# Minibinder variants against a transcriptional regulator

The target was a transcriptional regulator, possibly a single domain of it: MSNTAKLQLGFSPLTKTIMLAKMRDLEGGGRLRVGSDRGRDVTNEAAQLVWQLVMAEGGEITWELDDGSRMVLKAEKQERTA

The starting minibinder had this sequence: NNLSYEEIIRMLEYAARELRRLLRRARRRGDREKAGQIEVALAFTDMLARAARTRDPRFPRGMLALAAQAIVRIFLPEFAQ

Structure prediction before any mutation:
């Protein structure tokens, strides 16, 4: 059963941050923050993880969607501008 | 990638169980930095598992398959390959 409160990722659209906070799934598909849990801004940690995933695949991941279009996610390390 | 949704779900559920074990270990050792890293990885893993179970259109199957494999490779290297 996965309806107990647990740490989940959420996107905060006002601040454009990825938050890690205890949330409970609701029957309607939404999620409810648990009481006093203020959450932790993990935007940098999540971005670093995604960067590691992309770099492990050679710096580019491409998926084909059902309608024939493609999603591309790229990551690279750029040296400081000379 | 040829992994079915069912295979992706099983992989992510196994990864989540192993990450929970590692999280408890890091917490018992007082290693706050490691525990924080595992918490983020576990939350990613749970999100992907939910997306796979619901066939969420925001998470194409191929993306879920690659992410599942990468999570195992990064955090659970003894189970990679």
């Amino acid at each position: 059963m996965s309806n107990t409160a647990k740490l989940q990722l959420g996107f905060s659209p006002l601040t454009k941050t990825i938050m890690l906070a205890k949330m409970r799934d609701l029957e309607g598909g939404g999620r409810l923050r648990v009481g006093s849990d203020r959450g932790r801004d993990v935007t940098n940690e999540a971005a670093q993880l995604v960067w590691q995933l992309v770099m492990a695949e050679g710096g580019e991941i491409t998926w084909e969607l059902d309608d024939g279009s493609r999603m591309v996610l790229k990551a690279e390390k750029q040296e400081r501008t000379a | 990638n040829n992994l079915s949704y069912e295979e992706i779900i099983r992989m992510l559920e196994y990864a989540a169980r192993e990450l929970r074990r590692l999280l408890r270990r890091a917490r018992r050792r007082g290693d706050r930095e490691k525990a924080g890293q595992i918490e983020v990885a576990l939350a990613f893993t749970d999100m992907l598992a939910r997306a796979a179970r619901t066939r969420d259109p925001r998470f194409p199957r191929g993306m879920l398959a690659l992410a599942a494999q990468a999570i195992v490779r990064i955090f659970l290297p003894e189970f990679a390959q």

All structures and outcomes described here were computed, so each verdict reflects a prediction and not a measured affinity.

## Helices 2 and 3 beside target W63 and R40

Round 1 introduced M63E into binder helix 3, and predicted affinity fell sharply. In the starting design, M63 lay against target W63, while the mutant could not be placed on the target with confidence. Methionine offers an aromatic ring a flexible, nonpolar partner, whereas glutamate would probably have to shed water from its charge to sit there. The starting design remained the parent, the best design so far and the basis for the next round.

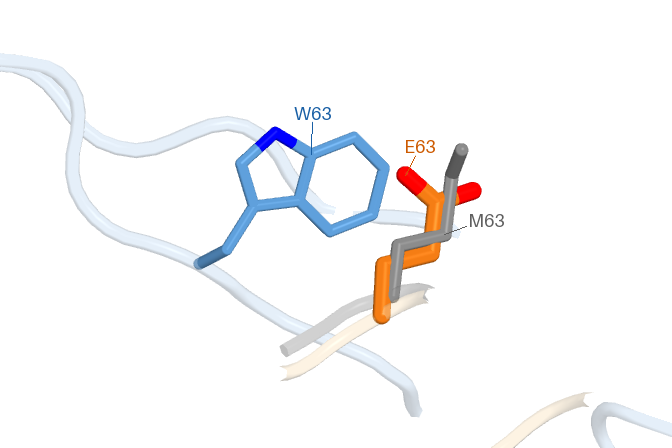
M63E is shown beside target W63, with the old side chain in gray, the new one in orange and the target residue in blue. Here and below, any dashes link polar atoms that lie close in one sampled model; the text follows the consensus of the predictions, so the two can differ.

In round 2, V40A/M63V was strongly disfavored by the calculation and was dropped. Binder V40, in helix 2, had rested on target V42 and E45, and M63 on target W63. Both mutations shortened nonpolar side chains and may have loosened the packing, but no reliable complex emerged, and the loss could not be assigned to either alone.

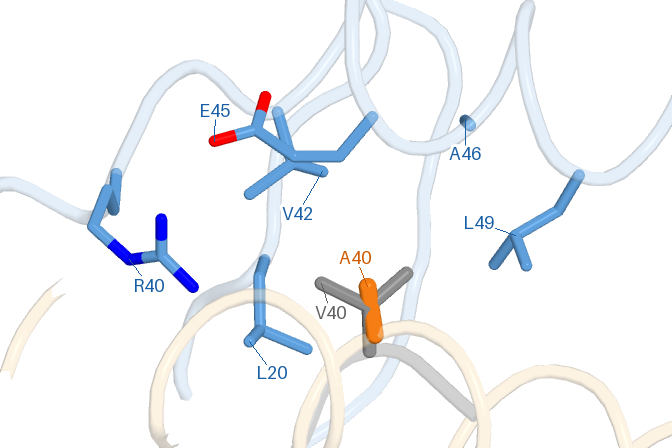
V40A is shown among target L20, R40, V42, E45, A46 and L49.

Round 3 tested G36R in helix 2, which left predicted affinity about the same. The glycine had only grazed target R40. Arginine reached target E45 but also brought its positive charge close to R40, and elsewhere binder R50 lost its hydrogen bond to target Q8 while R73 gained one to the backbone of target A56. These gains and losses may have cancelled, and the parent was kept.

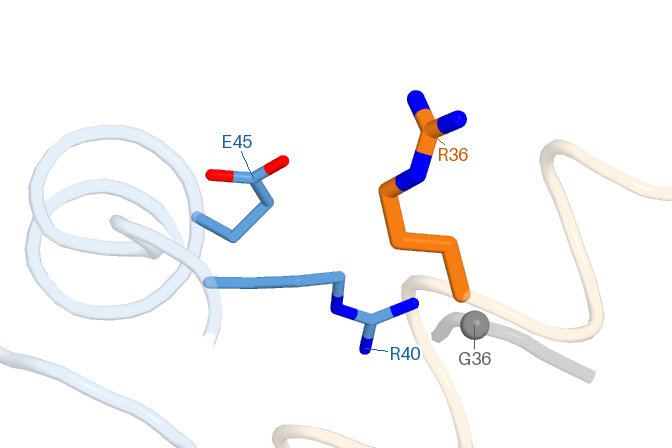
G36R is shown with target R40 and E45.

The predicted effect of E39N, in round 4, was negative. Binder E39 had leaned on target L7 and formed a salt bridge with target R40. Asparagine is shorter and uncharged, so loss of that ion pair was a likely cause, although the mutant's placement was too uncertain to show it. E39 was retained.

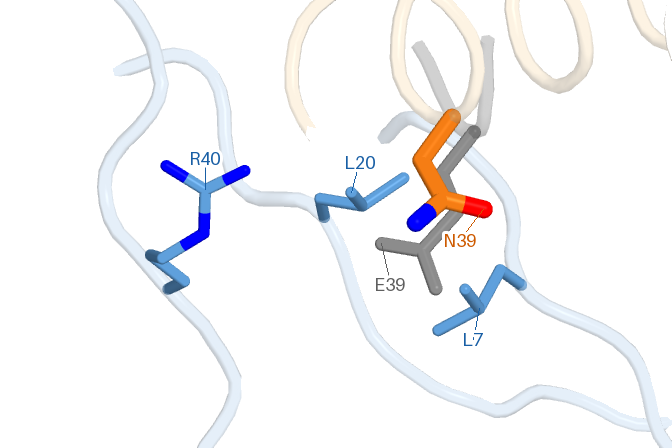
E39N is shown near target L7, L20 and R40.

Round 5 combined E39D/V40R, which was computed to be highly unfavorable and was discarded. No dependable model of the complex was obtained. Aspartate kept the negative charge but had less reach toward target R40, while the binder's new arginine put a long, positive side chain where valine had fitted against target V42 and E45. Either change could have disrupted this patch.

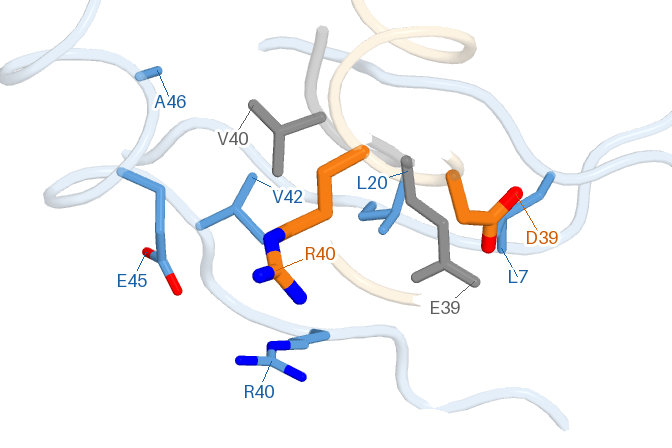
E39D/V40R is shown with target L7, L20, R40, V42, E45 and A46.

## Helix 3 and the surface around target L53

In round 6, M63V/A70F was computed to be roughly neutral, and the parent stood. Valine at binder position 63 still touched target W63. F70 extended the alanine's contact with target L53 to L49 and Q52, but binder F44 lost target V50 and binder I74 lost target Q52. The tolerance of M63V here pointed toward V40A as the problem in round 2, though A70F could have masked a cost.

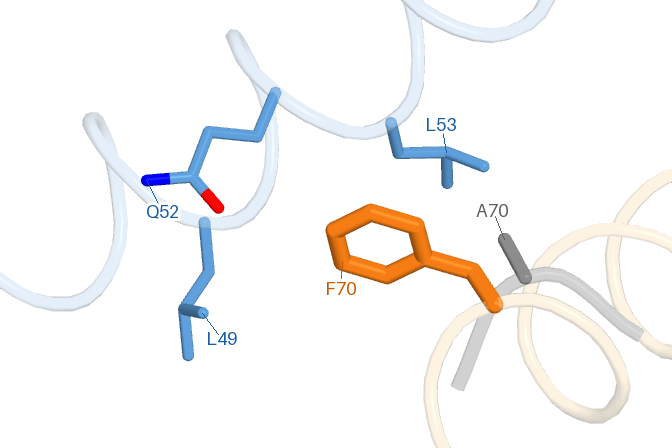
A70F is shown against target L49, Q52 and L53.

Round 7 made the single mutation A67F, and predicted affinity rose steeply. The alanine in helix 3 had made no lasting contact with the target. Phenylalanine reached V50 and L53 on a target helix as well as I61 and L73 on its strands, and binder F44 and I71 also came to rest on target L53. The ring apparently filled a hydrophobic pocket that a methyl group could not reach. The A67F variant became the parent.

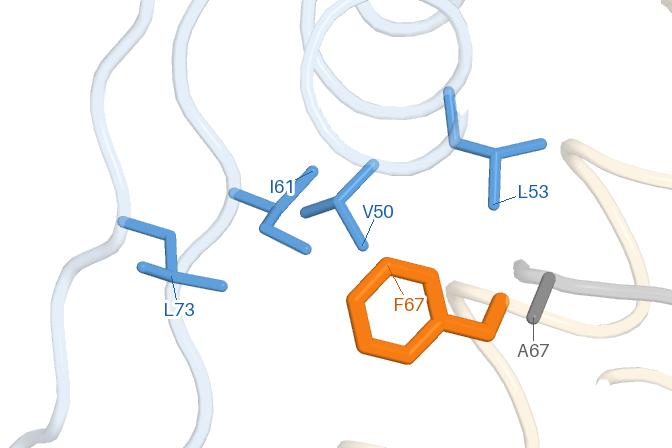
A67F is shown among target V50, L53, I61 and L73.

## The rim of helix 2

D46E, in round 8, made no appreciable difference to predicted affinity and was not adopted. Binder D46 had only brushed target K6, and the longer glutamate merely skirted K6 and L7. Although an acid could in principle pair with the lysine, neither formed a steady salt bridge in the models.

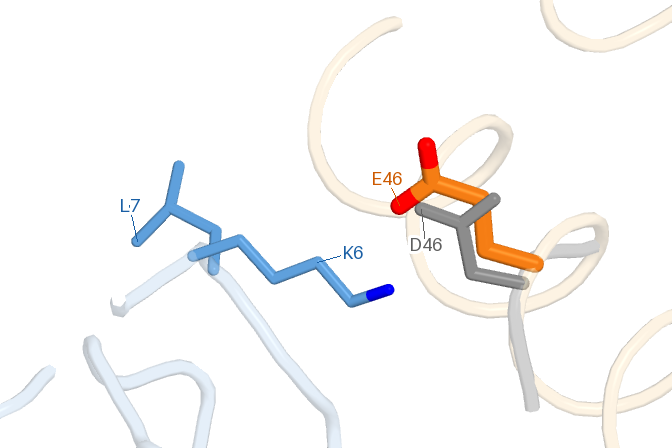
D46E is shown near target K6 and L7.

Round 9 tried G36Q, and the calculation was indifferent to it. Glutamine lay against target R40, which glycine had scarcely reached, and it avoided the like charge introduced in round 3. An extra contact between flexible polar side chains was apparently worth little, and the parent kept G36.

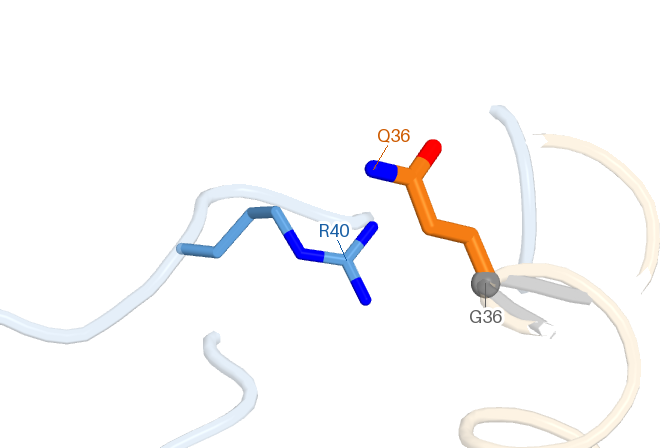
G36Q is shown beside target R40.

## Helix 3 along target L49 to I61

Round 10 introduced L66P/I74H, which was favored by the calculation. Binder L66 had made only glancing contact with target I61 and T62, whereas proline settled against I61. H74 kept the isoleucine's contacts with target L53 and A56 but not Q52, and binder F75 gained target L53. Proline usually strains a helix, and these modest shifts did not clearly explain the gain. Neither mutation was tested alone, and both passed into the new parent.

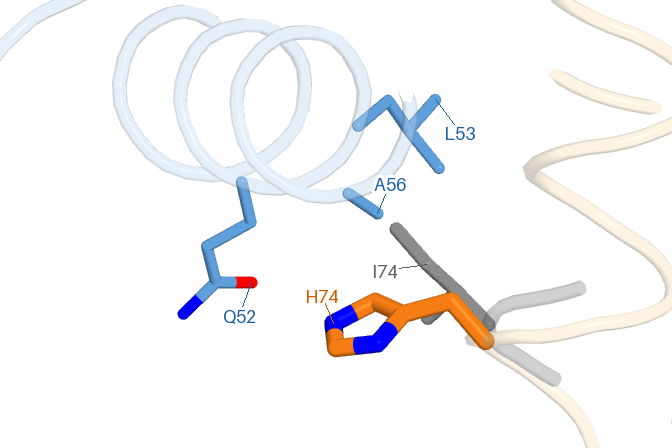
I74H is shown with target Q52, L53 and A56.

In round 11, the predicted effect of F75A was positive. The binder's ring had covered target L49 and L53, while alanine hardly reached L53, and the salt bridge from binder R73 to target E57 also disappeared. Binder F67, however, gained a contact with target V54. One possible reading is that removing a bulky group let helix 3 seat F67 more fully. F75A was carried forward.

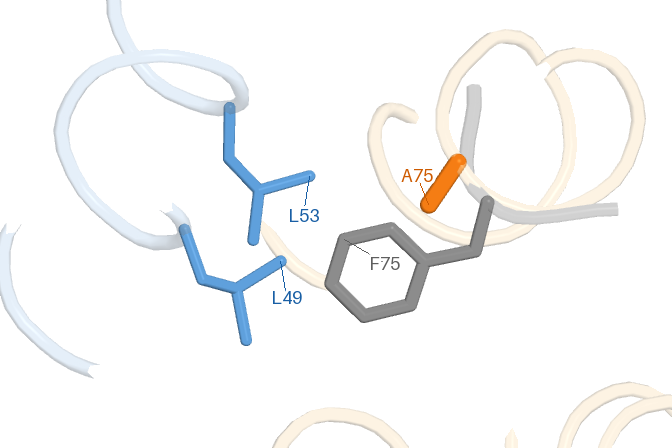
F75A is shown beside target L49 and L53.

## The hydrophobic center and its polar borders

Round 12 applied D46E to the updated parent, and predicted affinity was essentially unchanged. As before, aspartate lay at the fringe of target K6, and glutamate at the fringe of K6 and L7. The changes in helix 3 had evidently given this position no new role, so D46 stayed.

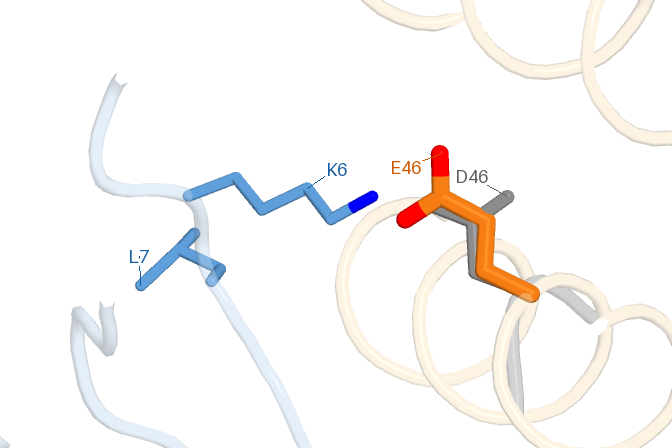
D46E is shown alongside target K6 and L7.

F44Q, in round 13, was heavily disfavored by the calculation. From helix 2, binder F44 had spanned L9 on a target strand and L49, V50 and L53 on a target helix. The mutant had no well-defined position on the target. A smaller, polar amide probably could neither fill this nonpolar space nor find hydrogen bond partners within it. The parent kept its phenylalanine.

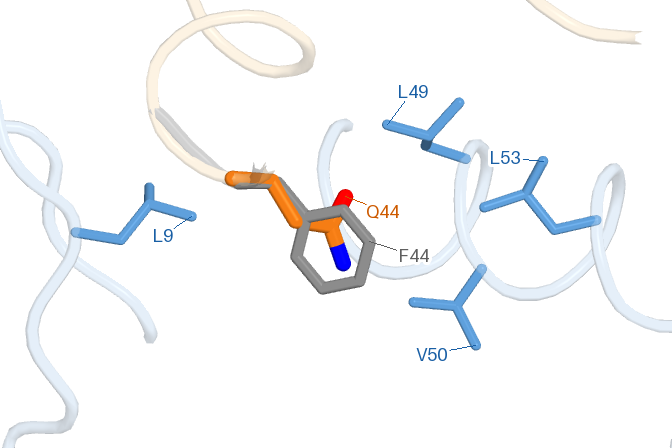
F44Q is shown among target L9, L49, V50 and L53.

Round 14 placed Q69Y in helix 3, with a negligible predicted effect. Glutamine and tyrosine alike made only marginal contact with target E57. An aromatic ring seemed to offer little where it had no surface to cover, and the mutation was left behind.

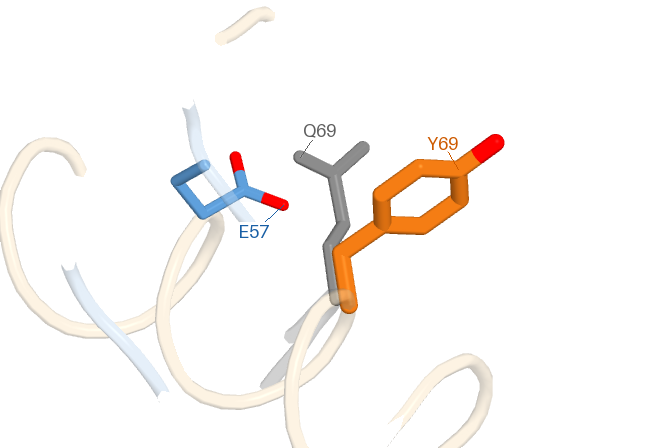
Q69Y is shown near target E57.

With E39A/A43L in round 15, predicted affinity fell a long way. Alanine at binder position 39 gave up both target L7 and the salt bridge to target R40. Binder A43 had sat against target Q8 and L9, while leucine touched L7, L9 and L20. Nearby, binder V40 lost target V42 and A46, and F44 lost target L9. The leucine may have wedged helix 2 away, but its effect could not be separated from that of the missing salt bridge. Neither mutation was kept.

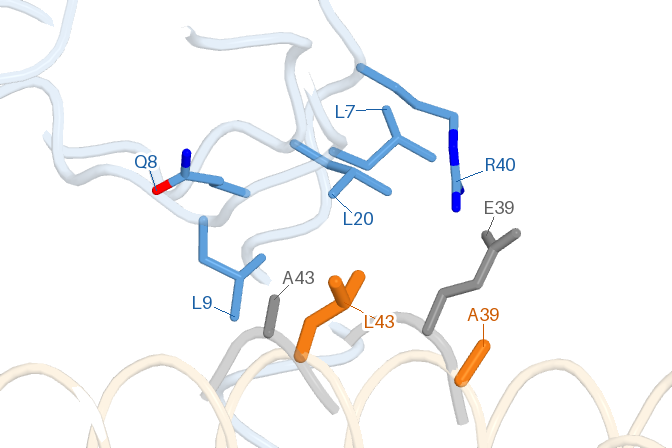
E39A/A43L is shown with target L7, Q8, L9, L20 and R40.

Round 16 tested F67L, which was computed to be about neutral. Leucine held on to target L53 and I61 but lacked the ring's contacts with V50, V54 and L73. Set beside the alanine originally at this position, the result suggested that a sizable hydrophobic group reaching L53 and I61 mattered more than aromatic character. F67 remained in the parent.

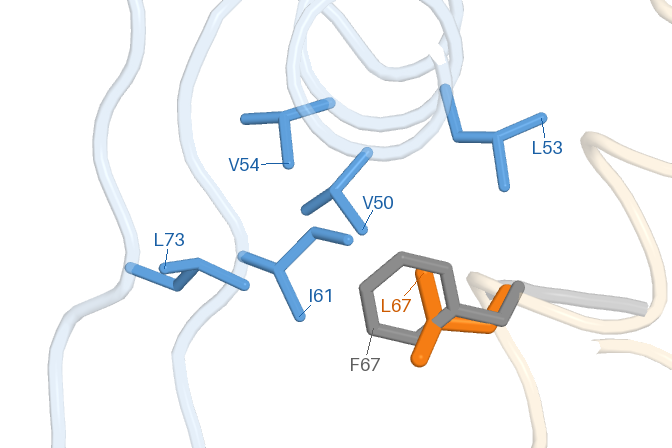
F67L is shown among target V50, L53, V54, I61 and L73.

In round 17, E39R/F67S was computed to be very unfavorable, and the parent was unchanged. The calculation found no trustworthy arrangement of the two proteins. Arginine reversed the charge that had paired with target R40, and serine put a small polar group where F67 had filled the pocket around target L53 and I61. Both were plausible causes, but their shares were unknown.

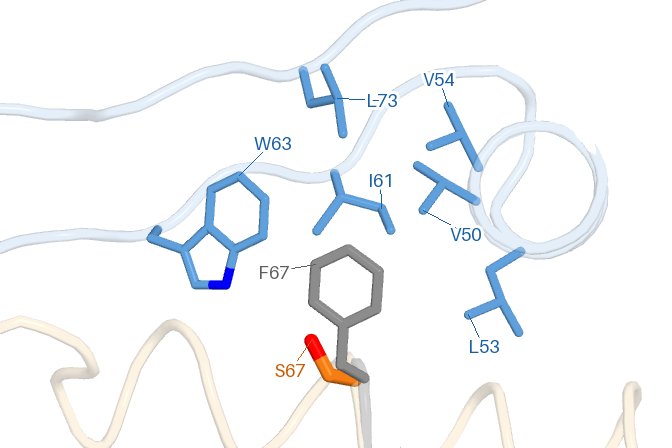
F67S is shown with target V50, L53, V54, I61, W63 and L73.

## The interface as a whole

The best design was the parent established in round 11. It carried L66P/A67F/I74H/F75A, its interface was modelled with confidence, and the calculation favored it strongly over the start.

Its sequence was: NNLSYEEIIRMLEYAARELRRLLRRARRRGDREKAGQIEVALAFTDMLARAARTRDPRFPRGMLAPFAQAIVRHALPEFAQ

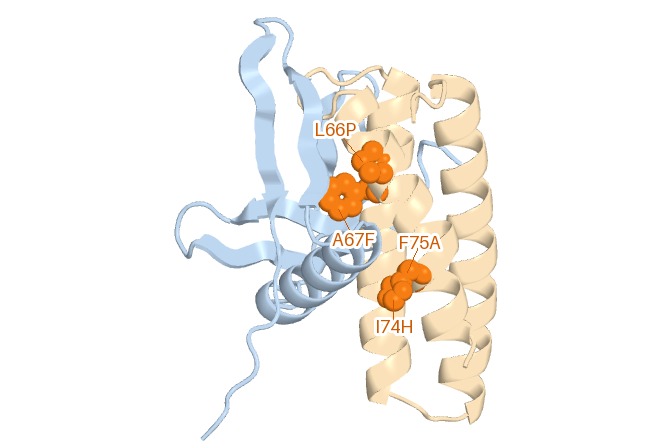
The whole final complex is shown with the target in pale blue, the binder in pale orange and the side chains of L66P/A67F/I74H/F75A as orange spheres.

The predictions favored a binder that covered the nonpolar surface around target L53 with large hydrophobic side chains at positions 44 and 67. Phenylalanine suited position 44, where it also reached target L9, L49 and V50. At position 67, phenylalanine was strongly preferred to alanine, and leucine served about as well as phenylalanine.

Around this center, the favored designs kept glutamate at binder position 39 to pair with target R40, valine at 40 against target V42, E45 and A46, and a small alanine at 43 against the target strand. Position 63 called for a nonpolar partner for target W63. Along helix 3, the calculation preferred alanine to phenylalanine at 75 and favored P66 and H74 as a pair, while the substitutions tried at the peripheral positions 36, 46 and 69 brought no predicted gain.

The clearest things to avoid were a polar side chain at binder position 44, a negative charge at 63 and loss of the glutamate at 39. Alanine or arginine at 40, leucine at 43 and serine at 67 were also suspect, although each was seen only in a disfavored double mutant.